The starting design is a 64-residue helical minibinder modelled against an integrase from the Terrabacteria group, whose sequence here may represent a single domain.

Target: MKNDHSLCLIGEKEGFTPEIGRLISMMDYVRHTTEEEIKGLTIEQLDFKLDEKGNSIGMLLQHMAATEKAFQIMTFEEREMNDAEWNELSVGLNLDERAKREVHGHDLDYYWSELSFVRAQTRDEFRKKDDDWLEGVTPFGWDERANHYFKWFHVMEDEISHRGQIRLIKRRLTT

Starting design: MARRLSEEQLEALDRIVESGDPDRIWAVMYMDDINGDEFAEILRERYPPGNPNVERYLRRLRAQ

The predicted pose of the binder on its target:
């Protein structure tokens, strides 16, 4: 019935413990803003780069899906990615020359399907966790101690940053 | 175009490389918004060929 409260009300979510629910509600709003930015983009627009060194919108979307999947492995399973997982994800993870060569020619449904599939897996795993799990600590990047809450905040922060990059690219599409 | 890290950062990176955790190495790149080609250059400049933890990471980064 009422579905507009879910995006602007950061709070508890049915099926999740309180802090996980708040995290999910924040992630839902961020994903909604991404969705609004990419609606209706054509393959040519998704492949457009501001210059030779720029990331395309398609590259950024694939990066967000690959990053979220990597964080599922690192947090829900608390282990390093194996070689097969890395090989599957690496074209999205690094925003490098390989990504520039290989991530092109896909329509919006290609990227959105992967983002949605990975997010559904993320939600399924969060349903199995409680708020104490968010305090679990492992080394991450520069820091010997980063908790799961920080890591999932960073996934969302990365998406916010890339949504800003998407907006910038889109302004160059409308000359 | 290669990003330069401070000597303090390079000393911290040495400890991360010694951990042998390639996901942690990747996370440094990710947290500092360094692209994969840039980060590979940093690693190759800092560490001699044959470092097993760096070589494991660089093989993954080359992908193919």
């Amino acid at each position: 019935m009422k579905n507009d409260h879910s995006l602007c009300l950061i709070g508890e979510k049915e099926g999740f413990t309180p802090e996980i629910g708040r995290l999910i509600s924040m992630m839902d709003y961020v994903r909604h803003t991404t969705e609004e930015e990419i609606k209706g983009l054509t393959i040519e627009q998704l492949d457009f780069k501001l210059d030779e060194k720029g990331n395309s919108i398609g590259m950024l979307l694939q990066h967000m899906a690959a990053t979220e999947k990597a964080f599922q492995i690192m947090t829900f399973e608390e282990r390093e990615m194996n070689d097969a997982e890395w090989n599957e994800l690496s074209v999205g993870l690094n925003l490098d020359e390989r990504a520039k060569r290989e991530v092109h020619g896909h329509d919006l449904d290609y990227y959105w399907s992967e983002l949605s599939f990975v997010r559904a897996q993320t939600r399924d795993e969060f349903r199995k966790k409680d708020d104490d799990w968010l305090e679990g600590v492992t080394p991450f990047g520069w820091d010997e101690r980063a908790n799961h809450y920080f890591k999932w905040f960073h996934v969302m922060e990365d998406e916010i940053s890339h949504r800003g990059q998407i907006r910038l690219i889109k302004r160059r599409l409308t000359t | 175009m290669a990003r330069r890290l401070s000597e303090e950062q390079l000393e911290a990176l040495d400890r991360i490389v010694e951990s042998g955790d390639p996901d942690r190495i990747w996370a440094v790149m990710y947290m500092d918004d360094i692209n994969g080609d840039e980060f590979a250059e940093i690693l190759r400049e800092r560490y001699p060929p044959g470092n097993p933890n760096v070589e494991r990471y660089l093989r993954r980064l080359r992908a193919q």

The binder's helix 2 lies across the site, setting Trp26 against target Phe71, Trp86 and Leu93, and Tyr30 against target Phe140, His154 and Asp158. Helix 1 leans on Trp142 in a target loop, helix 3 meets the backbone near target Asn94, and helix 4 offers arginines to target Glu80 and Asp83. All structures and binding outcomes described here are computed, and none has been measured. Each mutant is made from, and compared with, the best design so far, called the incumbent.

## Mutant 1

Arg24→Lys probably gives a worse binder, according to the prediction. In helix 2, the arginine lies along target Pro139 and Gly141, hydrogen-bonds to the Gly141 backbone and forms a salt bridge with Glu144. The lysine mutant cannot be placed reliably on the target. Since the charge is preserved, arginine's broad, multiply donating guanidinium group may be what matters.

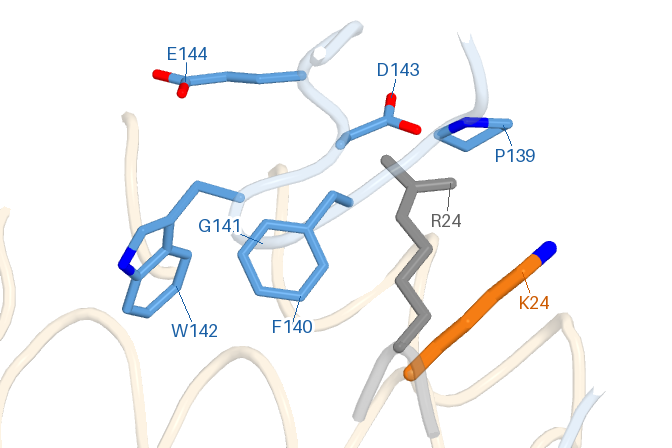
Arg24→Lys beside target residues Pro139 to Glu144, with the old side chain gray, the new one orange and the target blue. These views use one predicted model apiece and draw its polar contacts as dashes; the text counts only contacts that most of the models share.

## Mutant 2

With Gln64→Leu, predicted affinity is similar to the incumbent's. The binder's terminal glutamine only grazes target Arg98, and leucine finds no lasting partner, so little seems to be at stake.

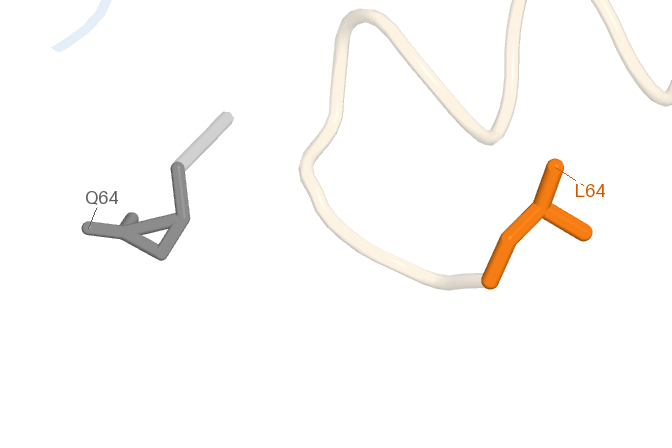
Gln64→Leu, with the old binder laid onto the new pose and no target residue near enough to draw.

## Mutant 3

Asp32→Asn probably makes no real difference to computed affinity. This helix 2 residue keeps touching target Trp142 but loses its hydrogen bond to it, suggesting that the bond is dispensable. The starting design remains the incumbent.

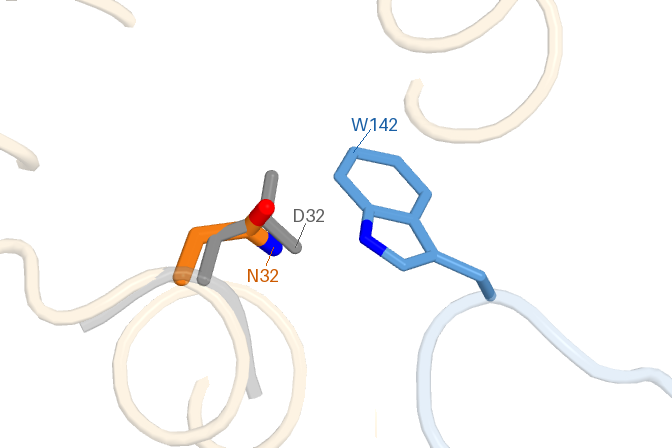
Asp32→Asn beside target Trp142.

## Mutant 4

Under Leu13→Glu/Tyr30→Leu, interaction with the target is predicted to be disfavoured, and no dependable pose emerges. The first substitution puts a charge where helix 1 meets target Trp142. The second removes a ring that reaches target Thr67, Phe71, Phe140 and Asp158 and hydrogen-bonds to His154. Either could be responsible.

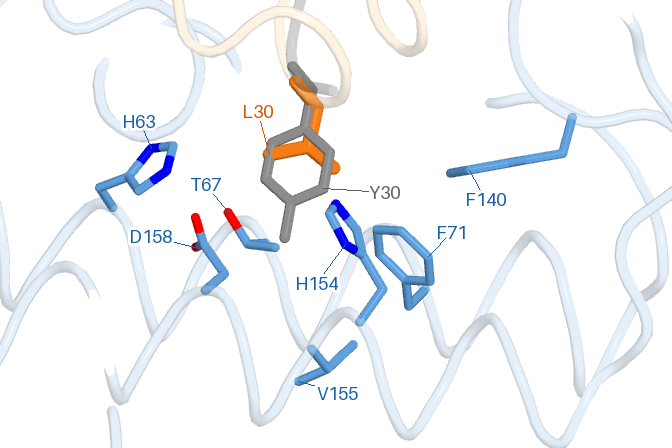
Tyr30→Leu among target His63, Phe71, Phe140, His154 and Asp158.

## Mutant 5

Gln9→Phe is modelled as a probably neutral change. Both side chains rest against target Trp142 from helix 1, and binder Asn35 gains a hydrogen bond to the target Leu95 backbone. An aromatic partner for the tryptophan brings no apparent benefit here.

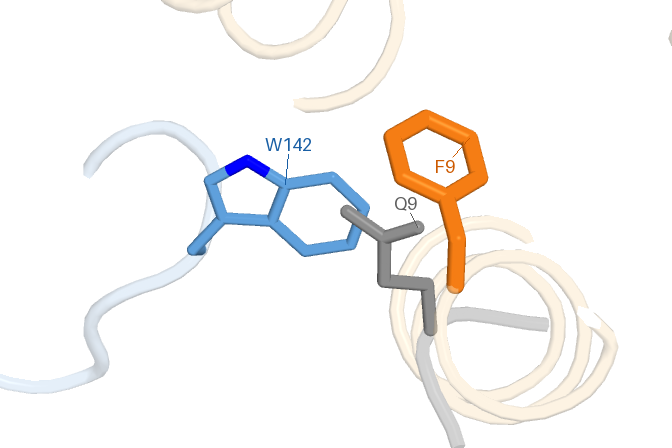
Gln9→Phe beside target Trp142.

## Mutant 6

For Arg56→Ser, computed affinity stays close to the incumbent's. Serine is too short to maintain the contact from helix 4 to target Glu80, and the salt bridge disappears. That ion pair may contribute little, as is common near solvent.

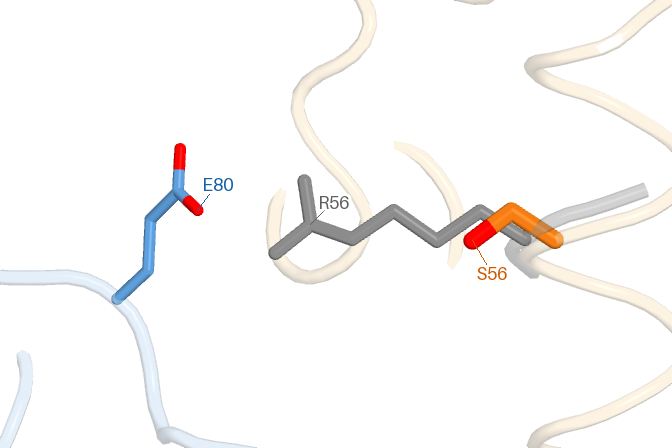
Arg56→Ser near target Glu80.

## Mutant 7

Pro22→Ala probably brings a gain in predicted affinity and becomes the incumbent. At the start of helix 2, proline simply rests against target Glu80, whereas alanine hydrogen-bonds to it through the binder's backbone. Proline has no amide hydrogen, so replacing it plausibly frees a donor for the acidic side chain.

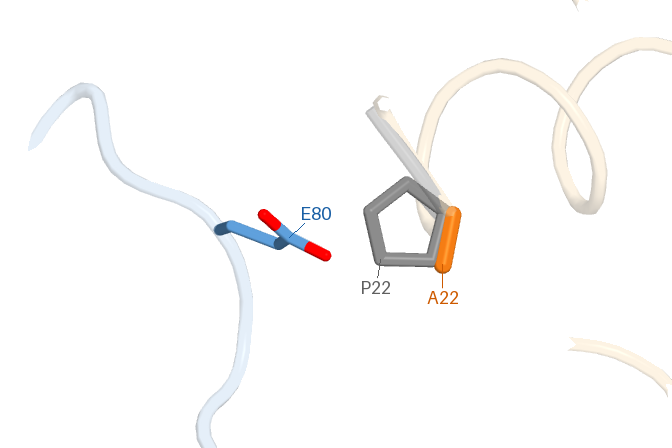
Pro22→Ala beside target Glu80.

## Mutant 8

With Leu13→Met/Ile16→Met, the modelled interaction is disfavoured. Met13 still meets target Trp142, but Met16 hardly reaches it, and binder Leu5 loses it. Binder Arg24 also stops lying against target Pro139 and Gly141. Branched side chains may hold this loop better than flexible methionines, although neither substitution is tested alone.

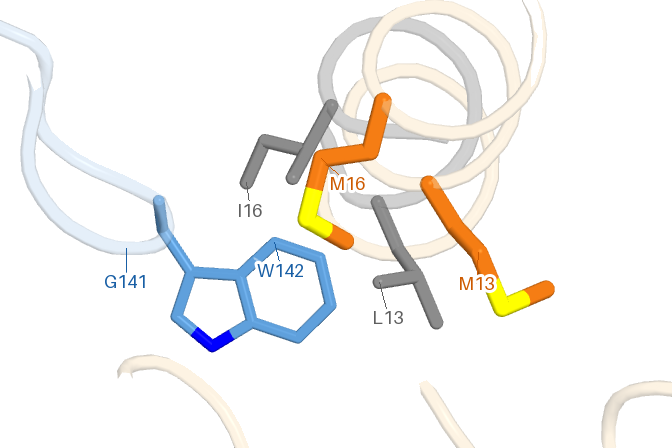
Leu13→Met/Ile16→Met beside target Gly141 and Trp142.

## Mutant 9

Asp23→Thr/Tyr30→Gln is predicted to be a better binder, and both substitutions are carried forward. Thr23 preserves the contacts with target Met74, Glu80 and Met81, including the hydrogen bond to the Met81 backbone, while removing a negative charge beside Glu80. Gln30 gives up the ring's contacts with target Thr67, Phe71 and Phe140 but hydrogen-bonds to His63, His154 and Asp158. Its amide can both donate and accept, which suits this polar cluster. Relieved repulsion and new hydrogen bonds are both plausible causes, and the pair cannot separate them.

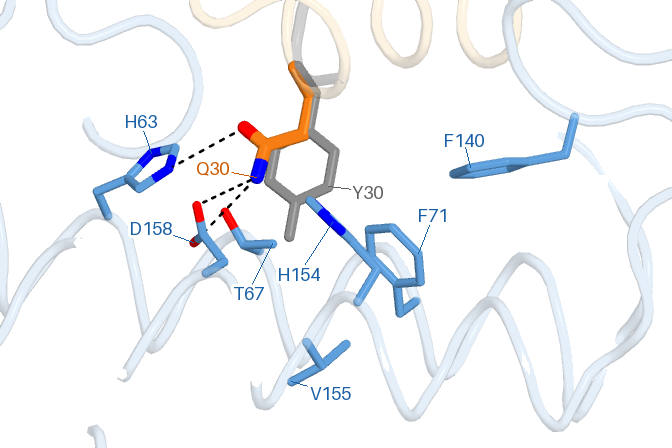
Tyr30→Gln among target His63, Phe71, Phe140, His154 and Asp158.

## Mutant 10

For Gln9→Glu/Arg24→Ala, predicted affinity is lower than the incumbent's. Glu9 still touches target Trp142, but Ala24 merely brushes Pro139, forfeiting hydrogen bonds to the Gly141 and Asp143 backbone and the salt bridge with Glu144. Binder Arg15 picks up Glu144, while binder Leu13 and Ile16 leave Trp142. The lysine result makes the missing arginine the likelier cause, though Glu9 may contribute.

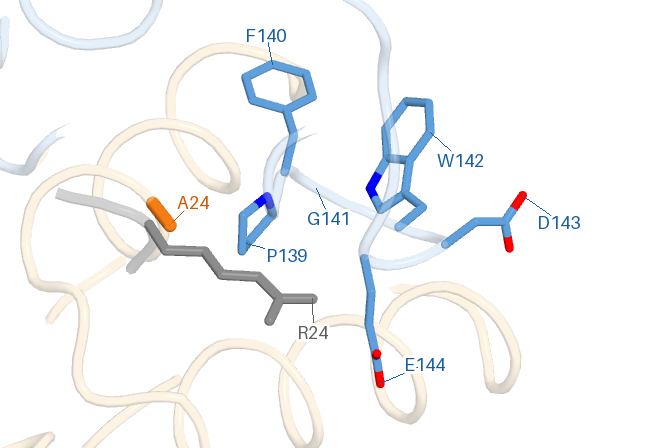
Arg24→Ala beside target residues Pro139 to Glu144.

## Mutant 11

Asp32→Tyr/Arg56→Ala probably means a loss in computed affinity. Tyr32 touches target Trp142 without the former hydrogen bond, and Ala56 abandons target Glu80. Each of these bonds was lost earlier at no clear cost, so suspicion falls on tyrosine's bulk, especially as binder Gln9 and Leu13 lose contact with Trp142. This remains an inference from a double mutant.

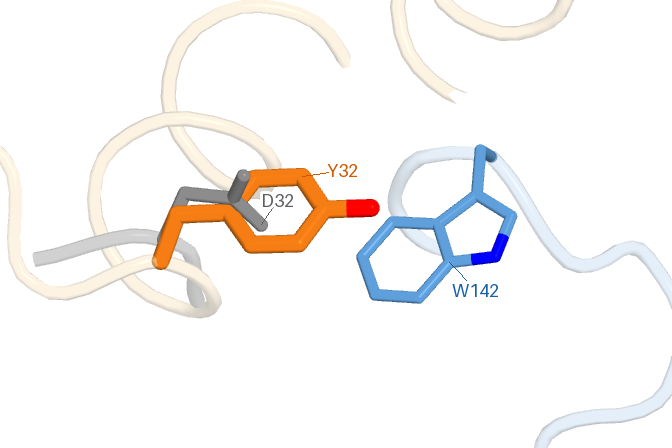
Asp32→Tyr beside target Trp142.

## Mutant 12

Under Ala27→Val/Leu61→Ser, interaction is expected to be favoured, and the mutant becomes the incumbent. In helix 2, Ala27 touches only target Phe140, while valine also reaches Met74 and Gly141, apparently filling a small hydrophobic space. In helix 4, Leu61 makes only glancing contact with target Asn94 and Arg98; Ser61 settles against Trp86, and its backbone hydrogen-bonds to Asn94. Both positions gain contacts, so neither can take sole credit.

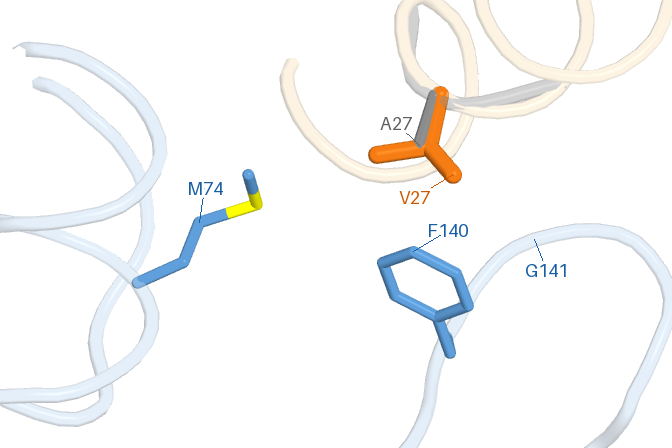
Ala27→Val beside target Met74, Phe140 and Gly141.

## Mutant 13

Val27→Trp is predicted to be a far worse binder. The indole still meets target Met74 and Phe140 but exchanges Gly141 for Lys151, and binder Trp26 loses its hydrogen bond to the target Leu93 backbone. A space that accommodates alanine or valine seems too small for tryptophan, which may unseat helix 2.

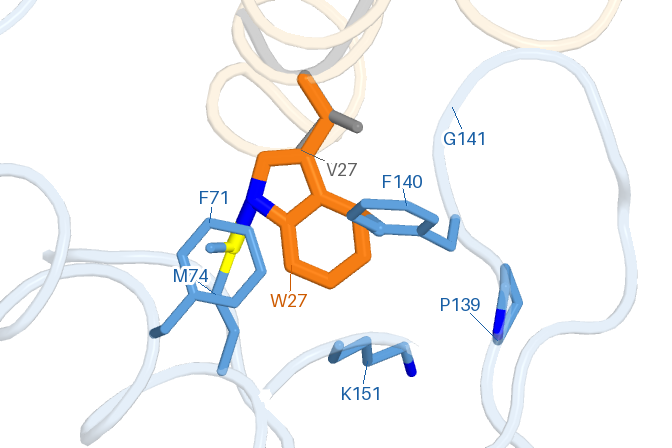
Val27→Trp among target Phe71, Met74, Phe140, Gly141 and Lys151.

## Mutant 14

With Met31→Lys/Arg60→Leu, modelled affinity is similar, and the incumbent stays. Lys31 keeps contact with target Phe140 and Phe150, loses His154 and gains a salt bridge with Asp143. Leu60 lies against target Asp83 and Trp86, but lacks the arginine's salt bridges with Glu80 and Asp83 and its hydrogen bond to the Met81 backbone. The effects may cancel, or both may be small.

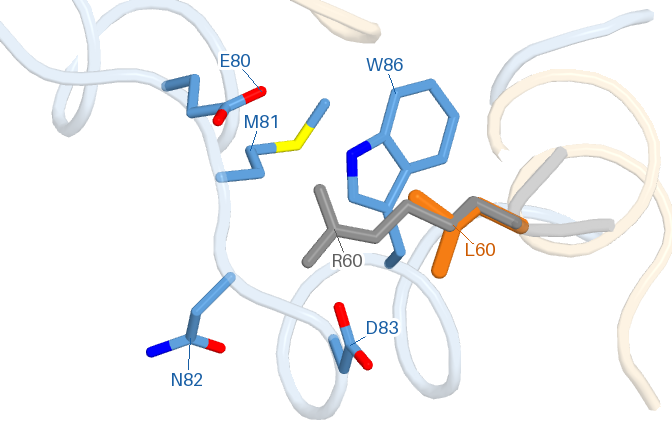
Arg60→Leu beside target Glu80, Met81, Asn82, Asp83 and Trp86.

## Mutant 15

Ala22→Thr probably yields a gain in predicted affinity and is carried forward. Threonine retains the backbone hydrogen bond to target Glu80 and the contact with Trp86, and adds side-chain hydrogen bonds to both. A small hydroxyl group appears well placed between the carboxylate and the indole.

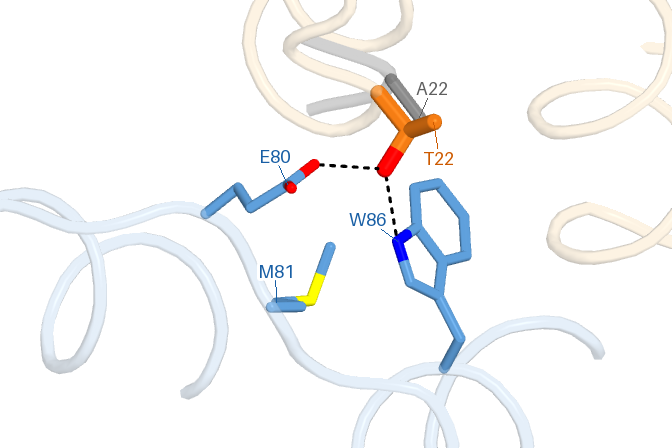
Ala22→Thr beside target Glu80, Met81 and Trp86.

## Mutant 16

Under Gly36→Asn, the computed interaction is essentially unaffected, and the substitution is not kept. In helix 3, glycine's backbone hydrogen bond with target Asn94 gives way to contact with Asn94 and a hydrogen bond to Asp96. Binder Gln30 meanwhile loses its bond to target His63, so the exchange may be an even one.

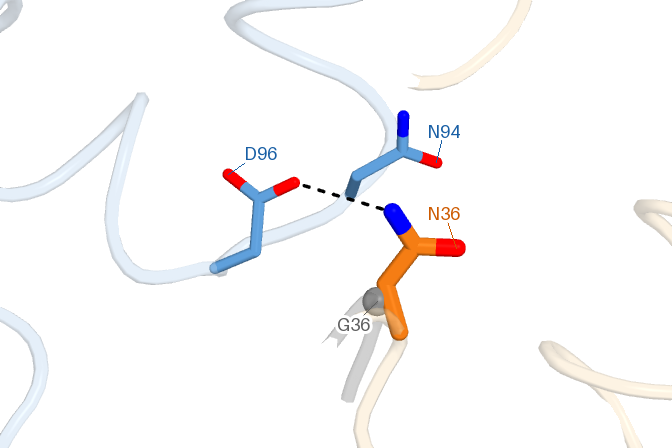
Gly36→Asn beside target Asn94 and Asp96.

## Mutant 17

Asp21→Asn is predicted to be a neutral change and is not retained. In the loop before helix 2, asparagine touches target Glu80 without the aspartate's like charge. The contacts do not explain why this relief brings no benefit.

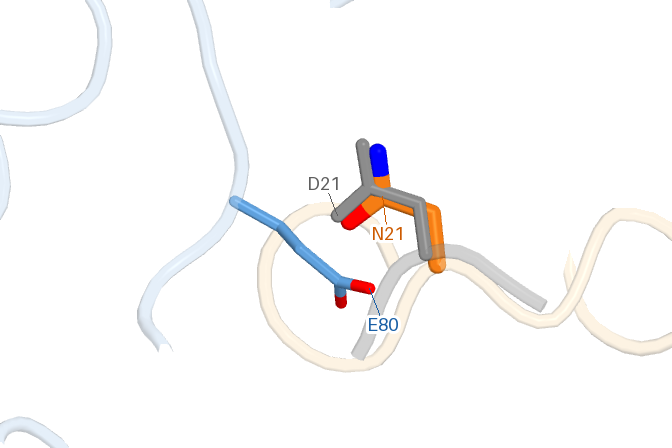
Asp21→Asn beside target Glu80.

## The final design

The best design overall is mutant 15, which carries Pro22→Thr/Asp23→Thr/Ala27→Val/Tyr30→Gln/Leu61→Ser. It is predicted to bind far better than the starting design, with a confidently modelled interface.

Final design: MARRLSEEQLEALDRIVESGDTTRIWVVMQMDDINGDEFAEILRERYPPGNPNVERYLRRSRAQ

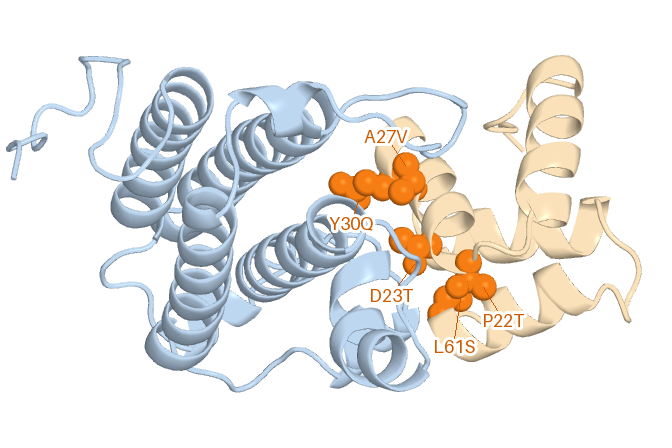
The final complex, with the target pale blue, the binder pale orange and side chains that differ from the start as orange spheres.

The predictions favour an interface carried by the binder's helix 2. Position 22 does best with a free backbone amide and a small hydroxyl side chain facing target Glu80 and Trp86. Position 24 favours arginine against the target loop from Pro139 to Glu144, and position 27 a compact hydrophobe between target Met74 and Phe140. Binder Trp26, never substituted, sits throughout among target Phe71, Trp86 and Leu93. Neutral Thr23 beside target Glu80, Gln30 in the target's histidine and aspartate cluster, and a small Ser61 near target Trp86 are also favoured, each on the evidence of a double mutant. Branched hydrophobes at binder positions 13 and 16 appear to suit target Trp142.

The predictions argue most clearly against tryptophan at position 27, lysine in place of Arg24 and proline at position 22. More tentatively, they discourage a bulky ring at position 32 and methionines together at 13 and 16. The single substitutions tried at binder positions 9, 21, 36, 56 and 64 leave predicted affinity about the same.